# Mutations in a minibinder against a staphylococcal serine protease

The site on this S1C family serine protease from Staphylococcus set exposed tyrosine, leucine and isoleucine side chains among lysines and glutamates. A 77-residue minibinder had to cover the nonpolar patches while accommodating the charges beside them. All structures and outcomes here were computed predictions of that interface, not laboratory measurements.

Target sequence: MLAEELEKKGEIQYPNTGIGIKNVSDLLPYERNLLKVPEDVQNGIVVEKLKENGLGKKSGLKIGDVVVELDSKSIQNNLQYRQIIFNHRQDLKTLSAKIYREGKSQEIKIKLK

Starting binder: GVEDVKEMMREMYKKFKKEIEEDKIDLSEFLDMAAELYKEMLEEIEENNFSEEEEQQLDNLFMEILKKLYKVFIALN

Predicted starting complex, target first:
Amino acid sequence: MLAEELEKKGEIQYPNTGIGIKNVSDLLPYERNLLKVPEDVQNGIVVEKLKENGLGKKSGLKIGDVVVELDSKSIQNNLQYRQIIFNHRQDLKTLSAKIYREGKSQEIKIKLK
Amino acid sequence: GVEDVKEMMREMYKKFKKEIEEDKIDLSEFLDMAAELYKEMLEEIEENNFSEEEEQQLDNLFMEILKKLYKVFIALN
Repeated sequence: MLAEELEKKGEIQYPNTGIGIKNVSDLLPYERNLLKVPEDVQNGIVVEKLKENGLGKKSGLKIGDVVVELDSKSIQNNLQYRQIIFNHRQDLKTLSAKIYREGKSQEIKIKLK
Repeated sequence: GVEDVKEMMREMYKKFKKEIEEDKIDLSEFLDMAAELYKEMLEEIEENNFSEEEEQQLDNLFMEILKKLYKVFIALN
């Protein structure tokens, strides 16, 4: 039991990127306007929190960024976003993301380590 | 009247701006402030017989205030 629990704990640990997220689909109309979410973007996540010394901030993310692609996949929601991060927790140092910031698209490499 | 509601909204702007400058908040807390301002505006609209033009003025002021507050918030976060 003890060894099995240690293996399970090690396998399920989510990478600590210091990024808090919210679904784009949960934004109210005035919130979409405020964050300048493009009209054709219905899905994705919004960066809601960034730890000061976290990997997310070190990657160049800013609060209010709208992430629409991660690892070349369109982001449907926060669960898929987290699953992509988790799936690469041990094999990649960075993941490419497409974001919108103040309505303008750009690419960011999100650090996992 | 409508000008009284506008003054109330400007007072809320000053209050929220001070709170943002004094405390480090996250986006969730900022959006809660926005929701509070929105709710107060809607309550005033429900309690008064404002014209469509007056309601549009309040909606425009709401977005103006939020954009100004957001600029302050982003500059400090």

The binder met the site through helices 2 and 3 and the loop before helix 2. Each trial was compared with the baseline, the best design up to that point. Residues belong to the binder unless marked as the target's.

## p.Leu66Met/p.Lys67Leu

Leu66 packed against target Tyr30, while Lys67 grazed target Asn33 and Leu34. The pair was predicted to diminish binding sharply. No reliable pose emerged, leaving it unclear whether the reshaped side chain or the lost charge mattered more.

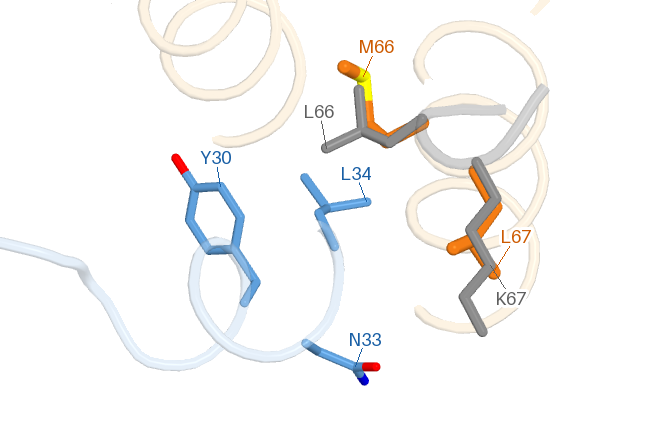
The p.Leu66Met/p.Lys67Leu mutations near target Tyr30, Asn33 and Leu34, with old side chains gray, new ones orange and target residues blue. Here and below, any dashes link polar atoms that lie close in one sampled model; the discussion ignores those that don't recur across predictions.

## p.Ser28Arg/p.Lys67Met

Ser28 rested on target Glu48, and Lys67 lay at the interface's edge. These mutations were predicted to diminish binding greatly, and the binder could not be placed with confidence. Arginine might have complemented the glutamate, but may have been too bulky.

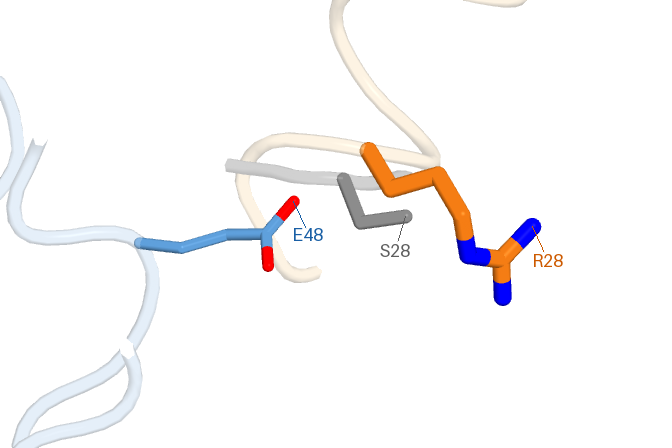
The p.Ser28Arg mutation beside target Glu48.

## p.Tyr38His/p.Glu53Ala

Tyr38 packed on target Tyr30; Glu53 had no steady target contact. Together the mutations were predicted to boost binding, and this design became the baseline. His38 kept the packing, Ala53 stayed clear of the target, and Asp26 lost its salt bridge to target Lys49. The smaller ring evidently sufficed, but the contacts did not explain the gain.

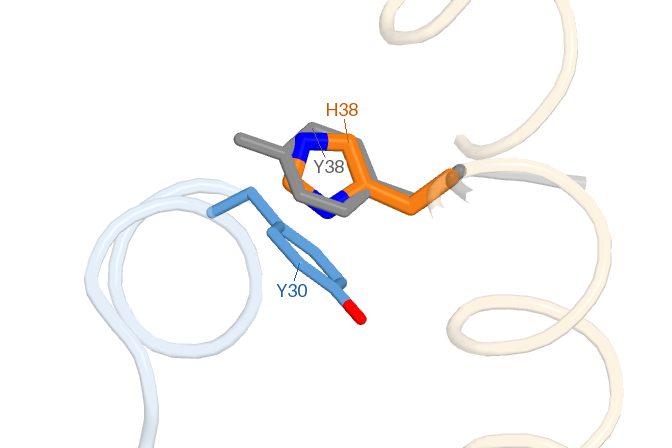
The p.Tyr38His mutation beside target Tyr30.

## p.Leu66Ile/p.Tyr70Arg

Leu66 lay against target Tyr30, and Tyr70 covered target Leu34 and Leu35. The variant was predicted to diminish binding severely and had no dependable pose. A charge facing two leucines was a plausible cause, though isoleucine's branching could also have disturbed the helix.

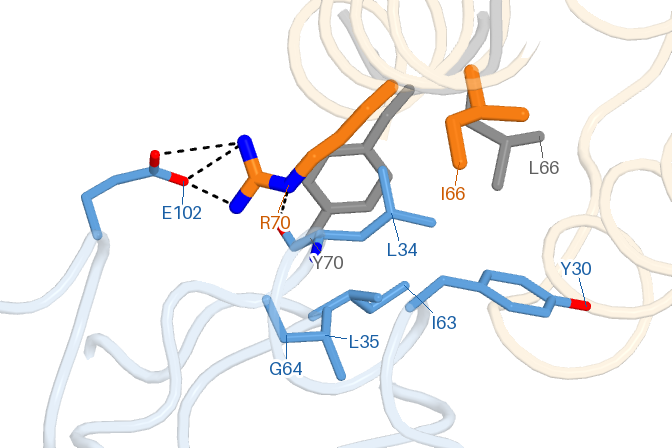
The p.Leu66Ile/p.Tyr70Arg mutations with target Tyr30, Leu34, Leu35 and Ile63.

## p.Leu27Met/p.Ala34Arg

Leu27 packed on target Glu48 and formed a backbone-to-backbone hydrogen bond with it; Ala34 just reached target Tyr30. Binding was predicted to diminish steeply, with the pose unresolved. Arginine may have crowded the tyrosine, or methionine may have fitted less snugly than leucine.

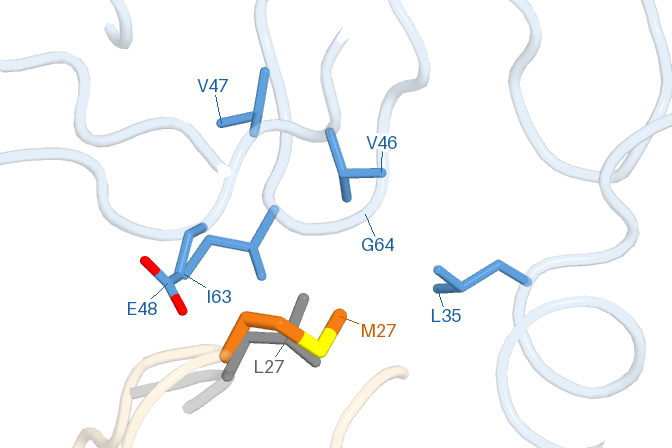
The p.Leu27Met mutation near target Leu35, Glu48 and Ile63.

## p.Leu27Glu/p.Phe62Asp

Leu27 contacted target Glu48, and Phe62 packed on target Tyr30. Introducing two acids was predicted to diminish binding drastically. No credible complex formed in the model. Both mutations removed nonpolar surface, and Glu27 could have repelled the target glutamate.

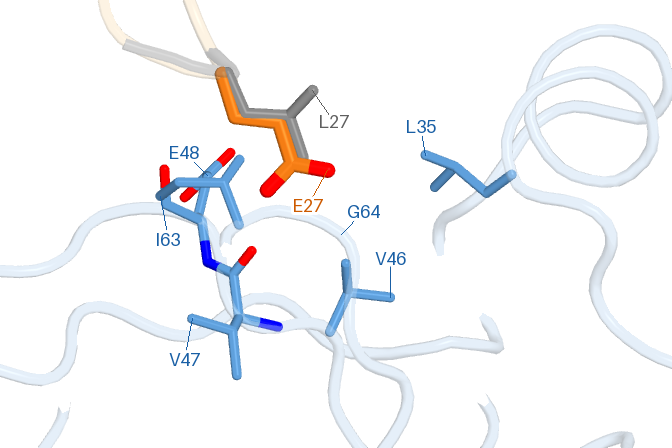
The p.Leu27Glu mutation, overlaid on the earlier design's pose, near target Leu35, Glu48 and Ile63.

## p.Met63Leu/p.Ile74Val

Met63 spanned target Tyr30 and Asn33, while Ile74 brushed target Ile63. Though conservative, the mutations were predicted to diminish binding strongly. Leu63 only skimmed target Tyr30, and Val74 lightly touched target Glu102. Leu27 gained packing on target Leu35, which apparently could not offset the shorter side chains' lost reach.

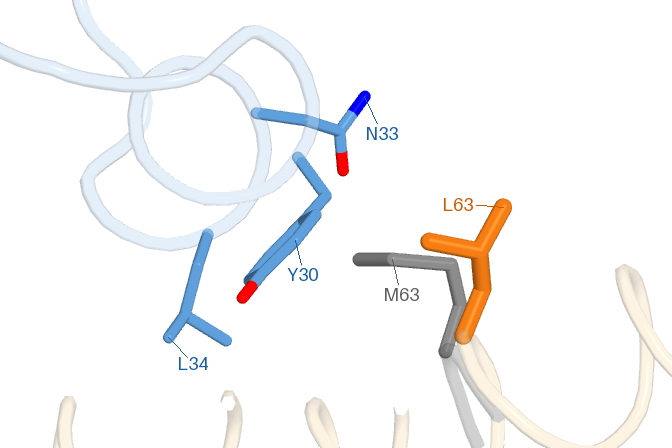
The p.Met63Leu mutation with target Tyr30, Asn33 and Leu34.

## p.Ala35Tyr/p.Phe62Leu

Ala35 made slight contact with target Tyr30, against which Phe62 packed. This combination was predicted to diminish binding heavily. Tyr35 packed on target Leu28 and made a backbone hydrogen bond to target Tyr30, and Asn77 reached target Ile63. However, Leu62 lost steady contact and Asp26 approached the like charge of target Glu48; either might have outweighed the additions.

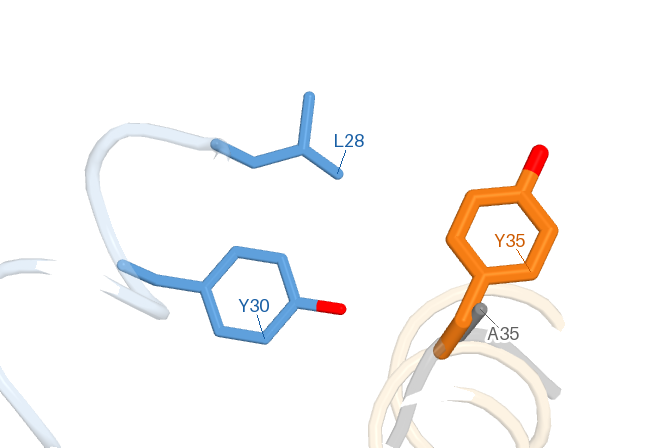
The p.Ala35Tyr mutation beside target Leu28 and Tyr30.

## p.Phe62Tyr/p.Leu66Tyr

Phe62 and Leu66 both bore on target Tyr30. Two tyrosines in their place were predicted to diminish binding sharply. The pose became uncertain, perhaps because the added bulk and hydroxyl groups did not fit around the target ring.

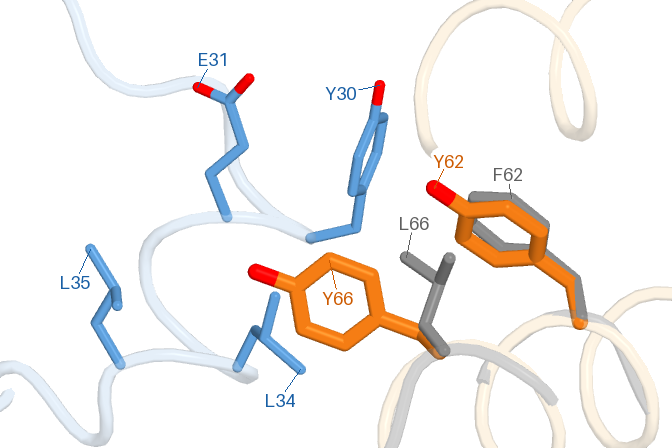
The p.Phe62Tyr/p.Leu66Tyr mutations, overlaid on the earlier design's pose, with target Tyr30, Glu31, Leu34 and Leu35.

## p.Leu42Gln/p.Phe73Met

Leu42 had no steady target contact, whereas Phe73 packed on target Ile63. The pair was predicted to boost binding and was carried into the baseline. Gln42 remained off the interface, and Met73 only grazed target Ile63. Asn77 now packed on that isoleucine and made a backbone hydrogen bond to target Lys57, while Leu27 gained target Leu35. Removing the ring may have let the binder settle closer, although neither mutation was tested alone.

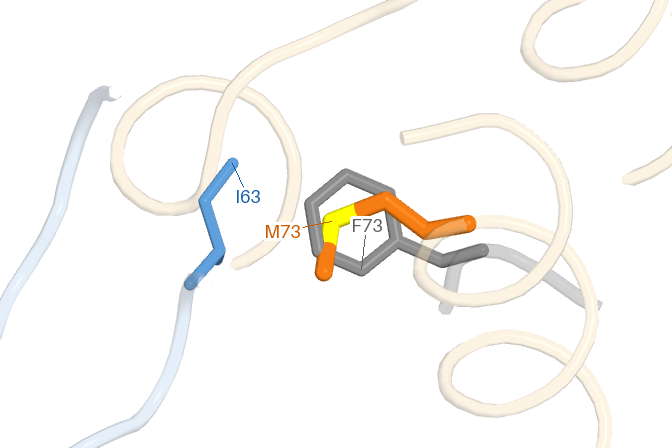
The p.Phe73Met mutation beside target Ile63.

## p.Lys67Arg/p.Ile74Leu

Lys67 skirted target Asn33 and Leu34, and Ile74 now packed on target Ile63. These mutations were predicted to leave binding essentially unchanged and were not kept. Arg67 hydrogen-bonded to target Asn33, Leu74 preserved the packing, and Met63 gained target Leu34. Retaining the charge at 67 and the size at 74 probably explained the tolerance.

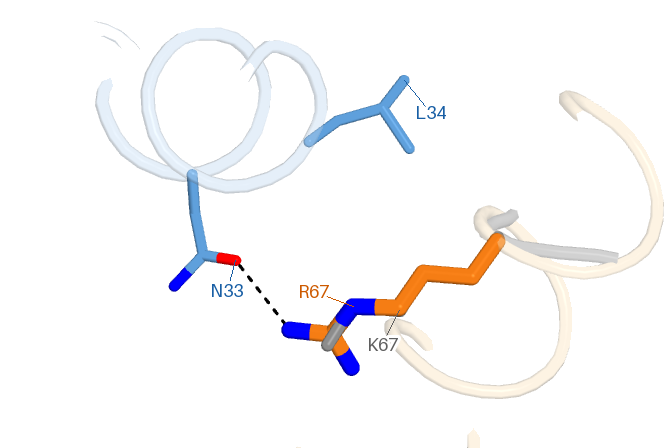
The p.Lys67Arg mutation with target Asn33 and Leu34.

## p.Ala35Leu/p.Phe62Leu

Target Tyr30 was touched lightly by Ala35 and firmly by Phe62. Binding was predicted to diminish greatly with leucine at both positions. Leu35 made a backbone hydrogen bond to that tyrosine and Met73 packed on target Ile63, but Leu62 again lost contact. This implicated p.Phe62Leu, although both trials containing it also enlarged residue 35.

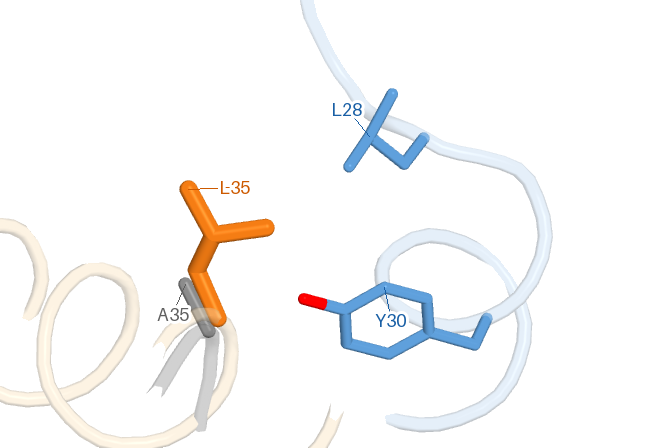
The p.Ala35Leu mutation near target Leu28 and Tyr30.

## p.Leu31Lys/p.Ala34Gly

Leu31 packed against target Lys22 and Glu31, and Ala34 sat beside target Tyr30. The variant was predicted to diminish binding severely, with no trustworthy placement. Lysine could have repelled target Lys22, and glycine could have loosened helix 2.

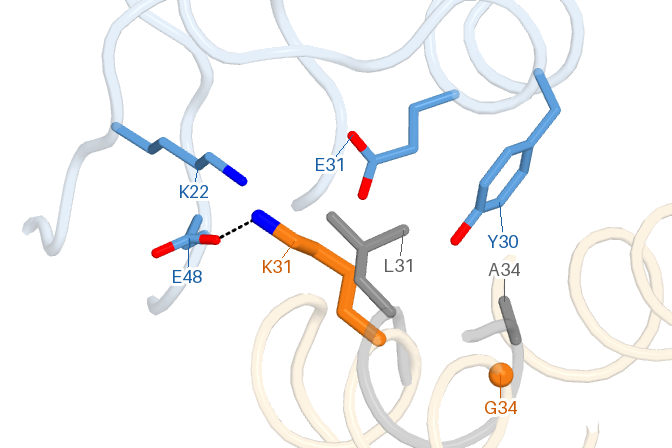
The p.Leu31Lys/p.Ala34Gly mutations with target Lys22, Tyr30, Glu31 and Glu48.

## p.Leu27Phe/p.Ala34Ser

Leu27 packed on target Leu35 and Glu48, hydrogen-bonding to the latter's backbone; Ala34 grazed target Tyr30. The mutations were predicted to diminish binding by a wide margin. Yet Phe27 kept these interactions and added target Ile63, and Ser34 still grazed the tyrosine. The contacts offered no explanation.

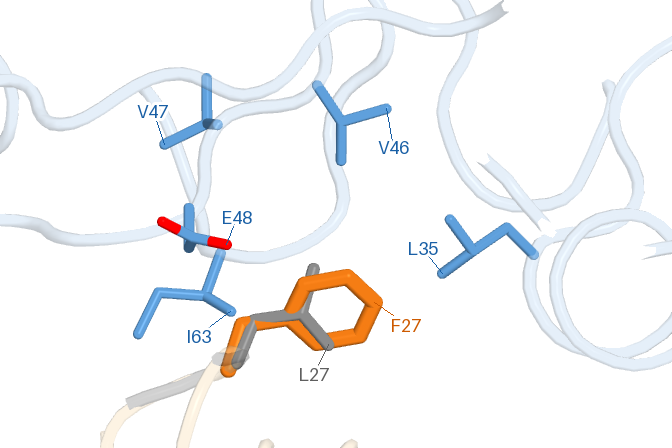
The p.Leu27Phe mutation with target Leu35, Glu48 and Ile63.

## p.Leu31Gln/p.Ile74Met

Leu31 lay across target Lys22 and Glu31, and Ile74 against target Ile63. Replacing both was predicted to diminish binding strongly. Gln31 hydrogen-bonded to both charged residues, keeping its packing on the glutamate, and Met74 packed on target Lys62 and Ile63. Leu27 shifted from target Leu35 to target Ile63, which Asn77 left. The new hydrogen bonds may not have repaid the cost of shielding polar groups from water.

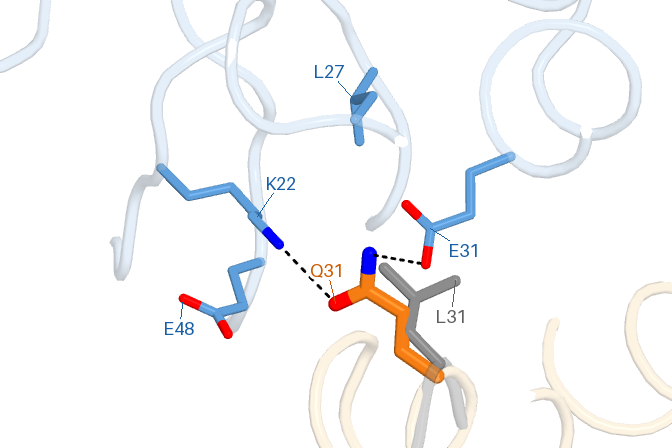
The p.Leu31Gln mutation with target Lys22, Glu31 and Glu48.

## p.Lys24Leu/p.Phe62Met

Lys24 formed a salt bridge with target Glu52, and Phe62 packed on target Tyr30. This pair was predicted to diminish binding heavily. Met62 retained the packing, and Met63 and Leu66 gained target Leu34, but Leu24 had no steady partner. The lost salt bridge was a likely contributor, possibly alongside the lost ring.

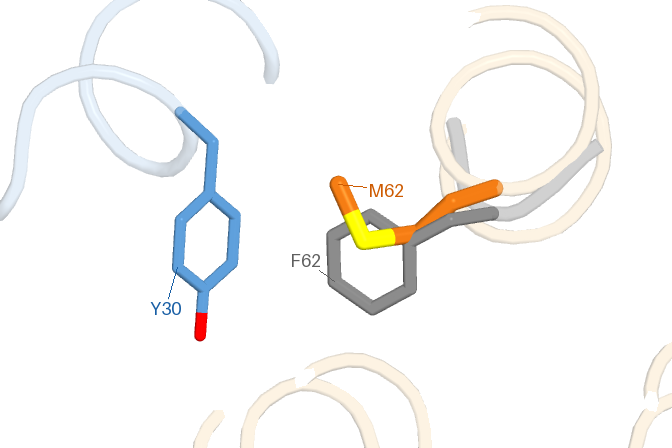
The p.Phe62Met mutation beside target Tyr30.

## p.Lys24Leu/p.Leu31Val

Lys24 paired with target Glu52, while Leu31 covered target Lys22 and Glu31. Binding was predicted to diminish drastically, and no convincing pose remained. Leucine could not replace the charge pairing, and valine may have been too short to fill position 31.

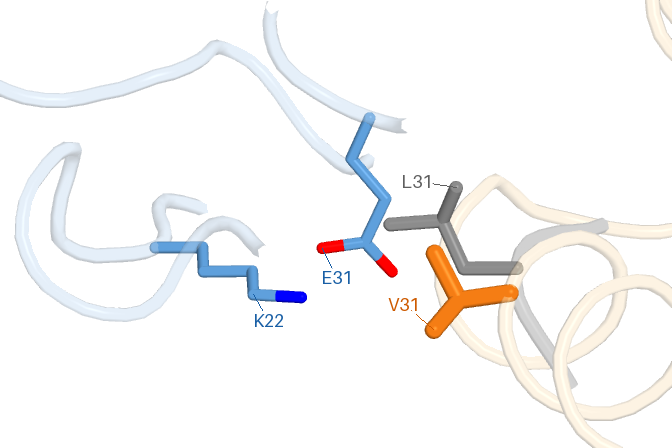
The p.Leu31Val mutation near target Lys22 and Glu31.

## p.Leu27Phe/p.Leu31Arg

Leu27 engaged target Leu35 and Glu48, and Leu31 engaged target Lys22 and Glu31. The larger side chains were predicted to diminish binding steeply. Phe27 again kept its contacts and added target Ile63. Arg31 preserved the packing and formed salt bridges with target Glu31 and Glu48, but lay close to target Lys22. That repulsion, or crowding by either residue, may have outweighed the salt bridges.

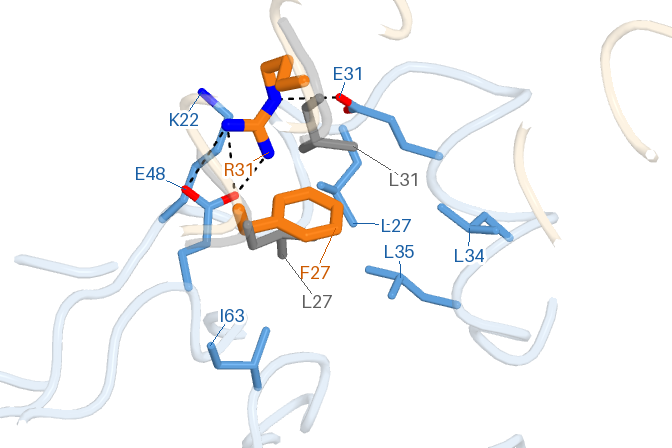
The p.Leu27Phe/p.Leu31Arg mutations with target Lys22, Glu31, Leu35, Glu48 and Ile63.

## p.Phe62Tyr/p.Lys67His

Phe62 rested on target Tyr30, and Lys67 brushed target Asn33 and Leu34. The mutations were predicted to diminish binding greatly and left the pose undetermined. Either the added hydroxyl or the loss of a long, positive side chain could have been responsible.

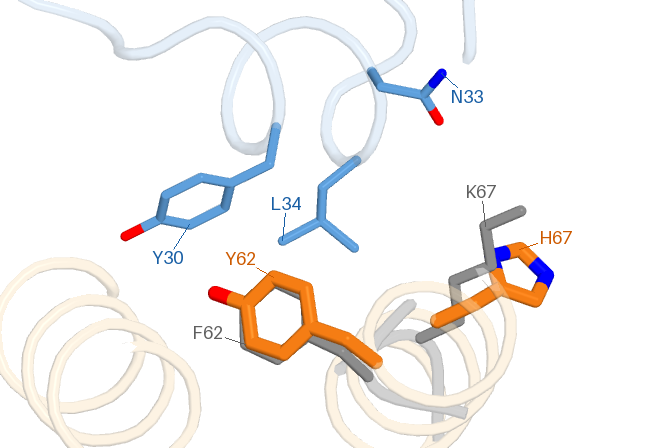
The p.Phe62Tyr/p.Lys67His mutations with target Tyr30, Asn33 and Leu34.

## The best design

The best design carried p.Tyr38His/p.Leu42Gln/p.Glu53Ala/p.Phe73Met. It was predicted to bind far better than the starting binder, and its interface was modelled with confidence.

Final binder: GVEDVKEMMREMYKKFKKEIEEDKIDLSEFLDMAAELHKEMQEEIEENNFSEAEEQQLDNLFMEILKKLYKVMIALN

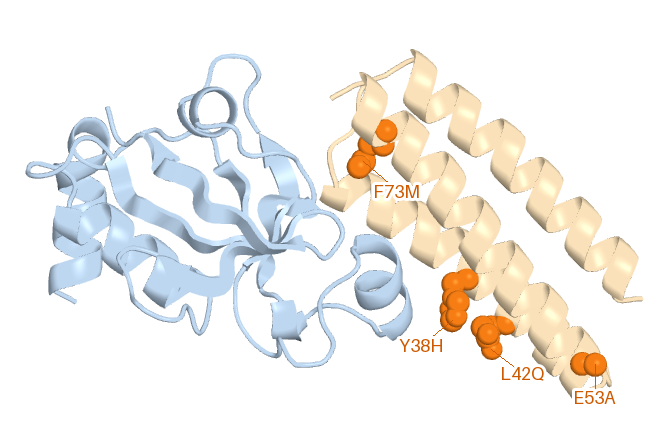
The whole final complex, with the target pale blue, the binder pale orange and side chains that differ from the start as orange spheres.

## What the predictions favored

Because mutations came in pairs, preferences at single positions remained inferences. The predictions favored enclosing target Tyr30 with Phe62, Met63, Leu66 and a ring at 38, where histidine sufficed. Phe30 and Tyr70 covered target Leu34, with Tyr70 also reaching target Leu35. Leucine was preferred at 27, which held the backbone hydrogen bond to target Glu48, and at 31, despite the charged target residues facing it.

Around the edges, the predictions favored Lys24 opposite target Glu52, lysine or arginine at 67, and alanine at 34 and 35. Near target Ile63, they favored isoleucine or leucine at 74, with Met73 and Asn77 alongside.

The changes to avoid were added charge at 27, 31, 62 or 70, loss of the positive charge at 24 or 67, and reshaping of the closely packed nonpolar side chains at 27, 31, 62, 63 and 66. Extra hydrogen bonds or salt bridges did not by themselves signal stronger predicted binding.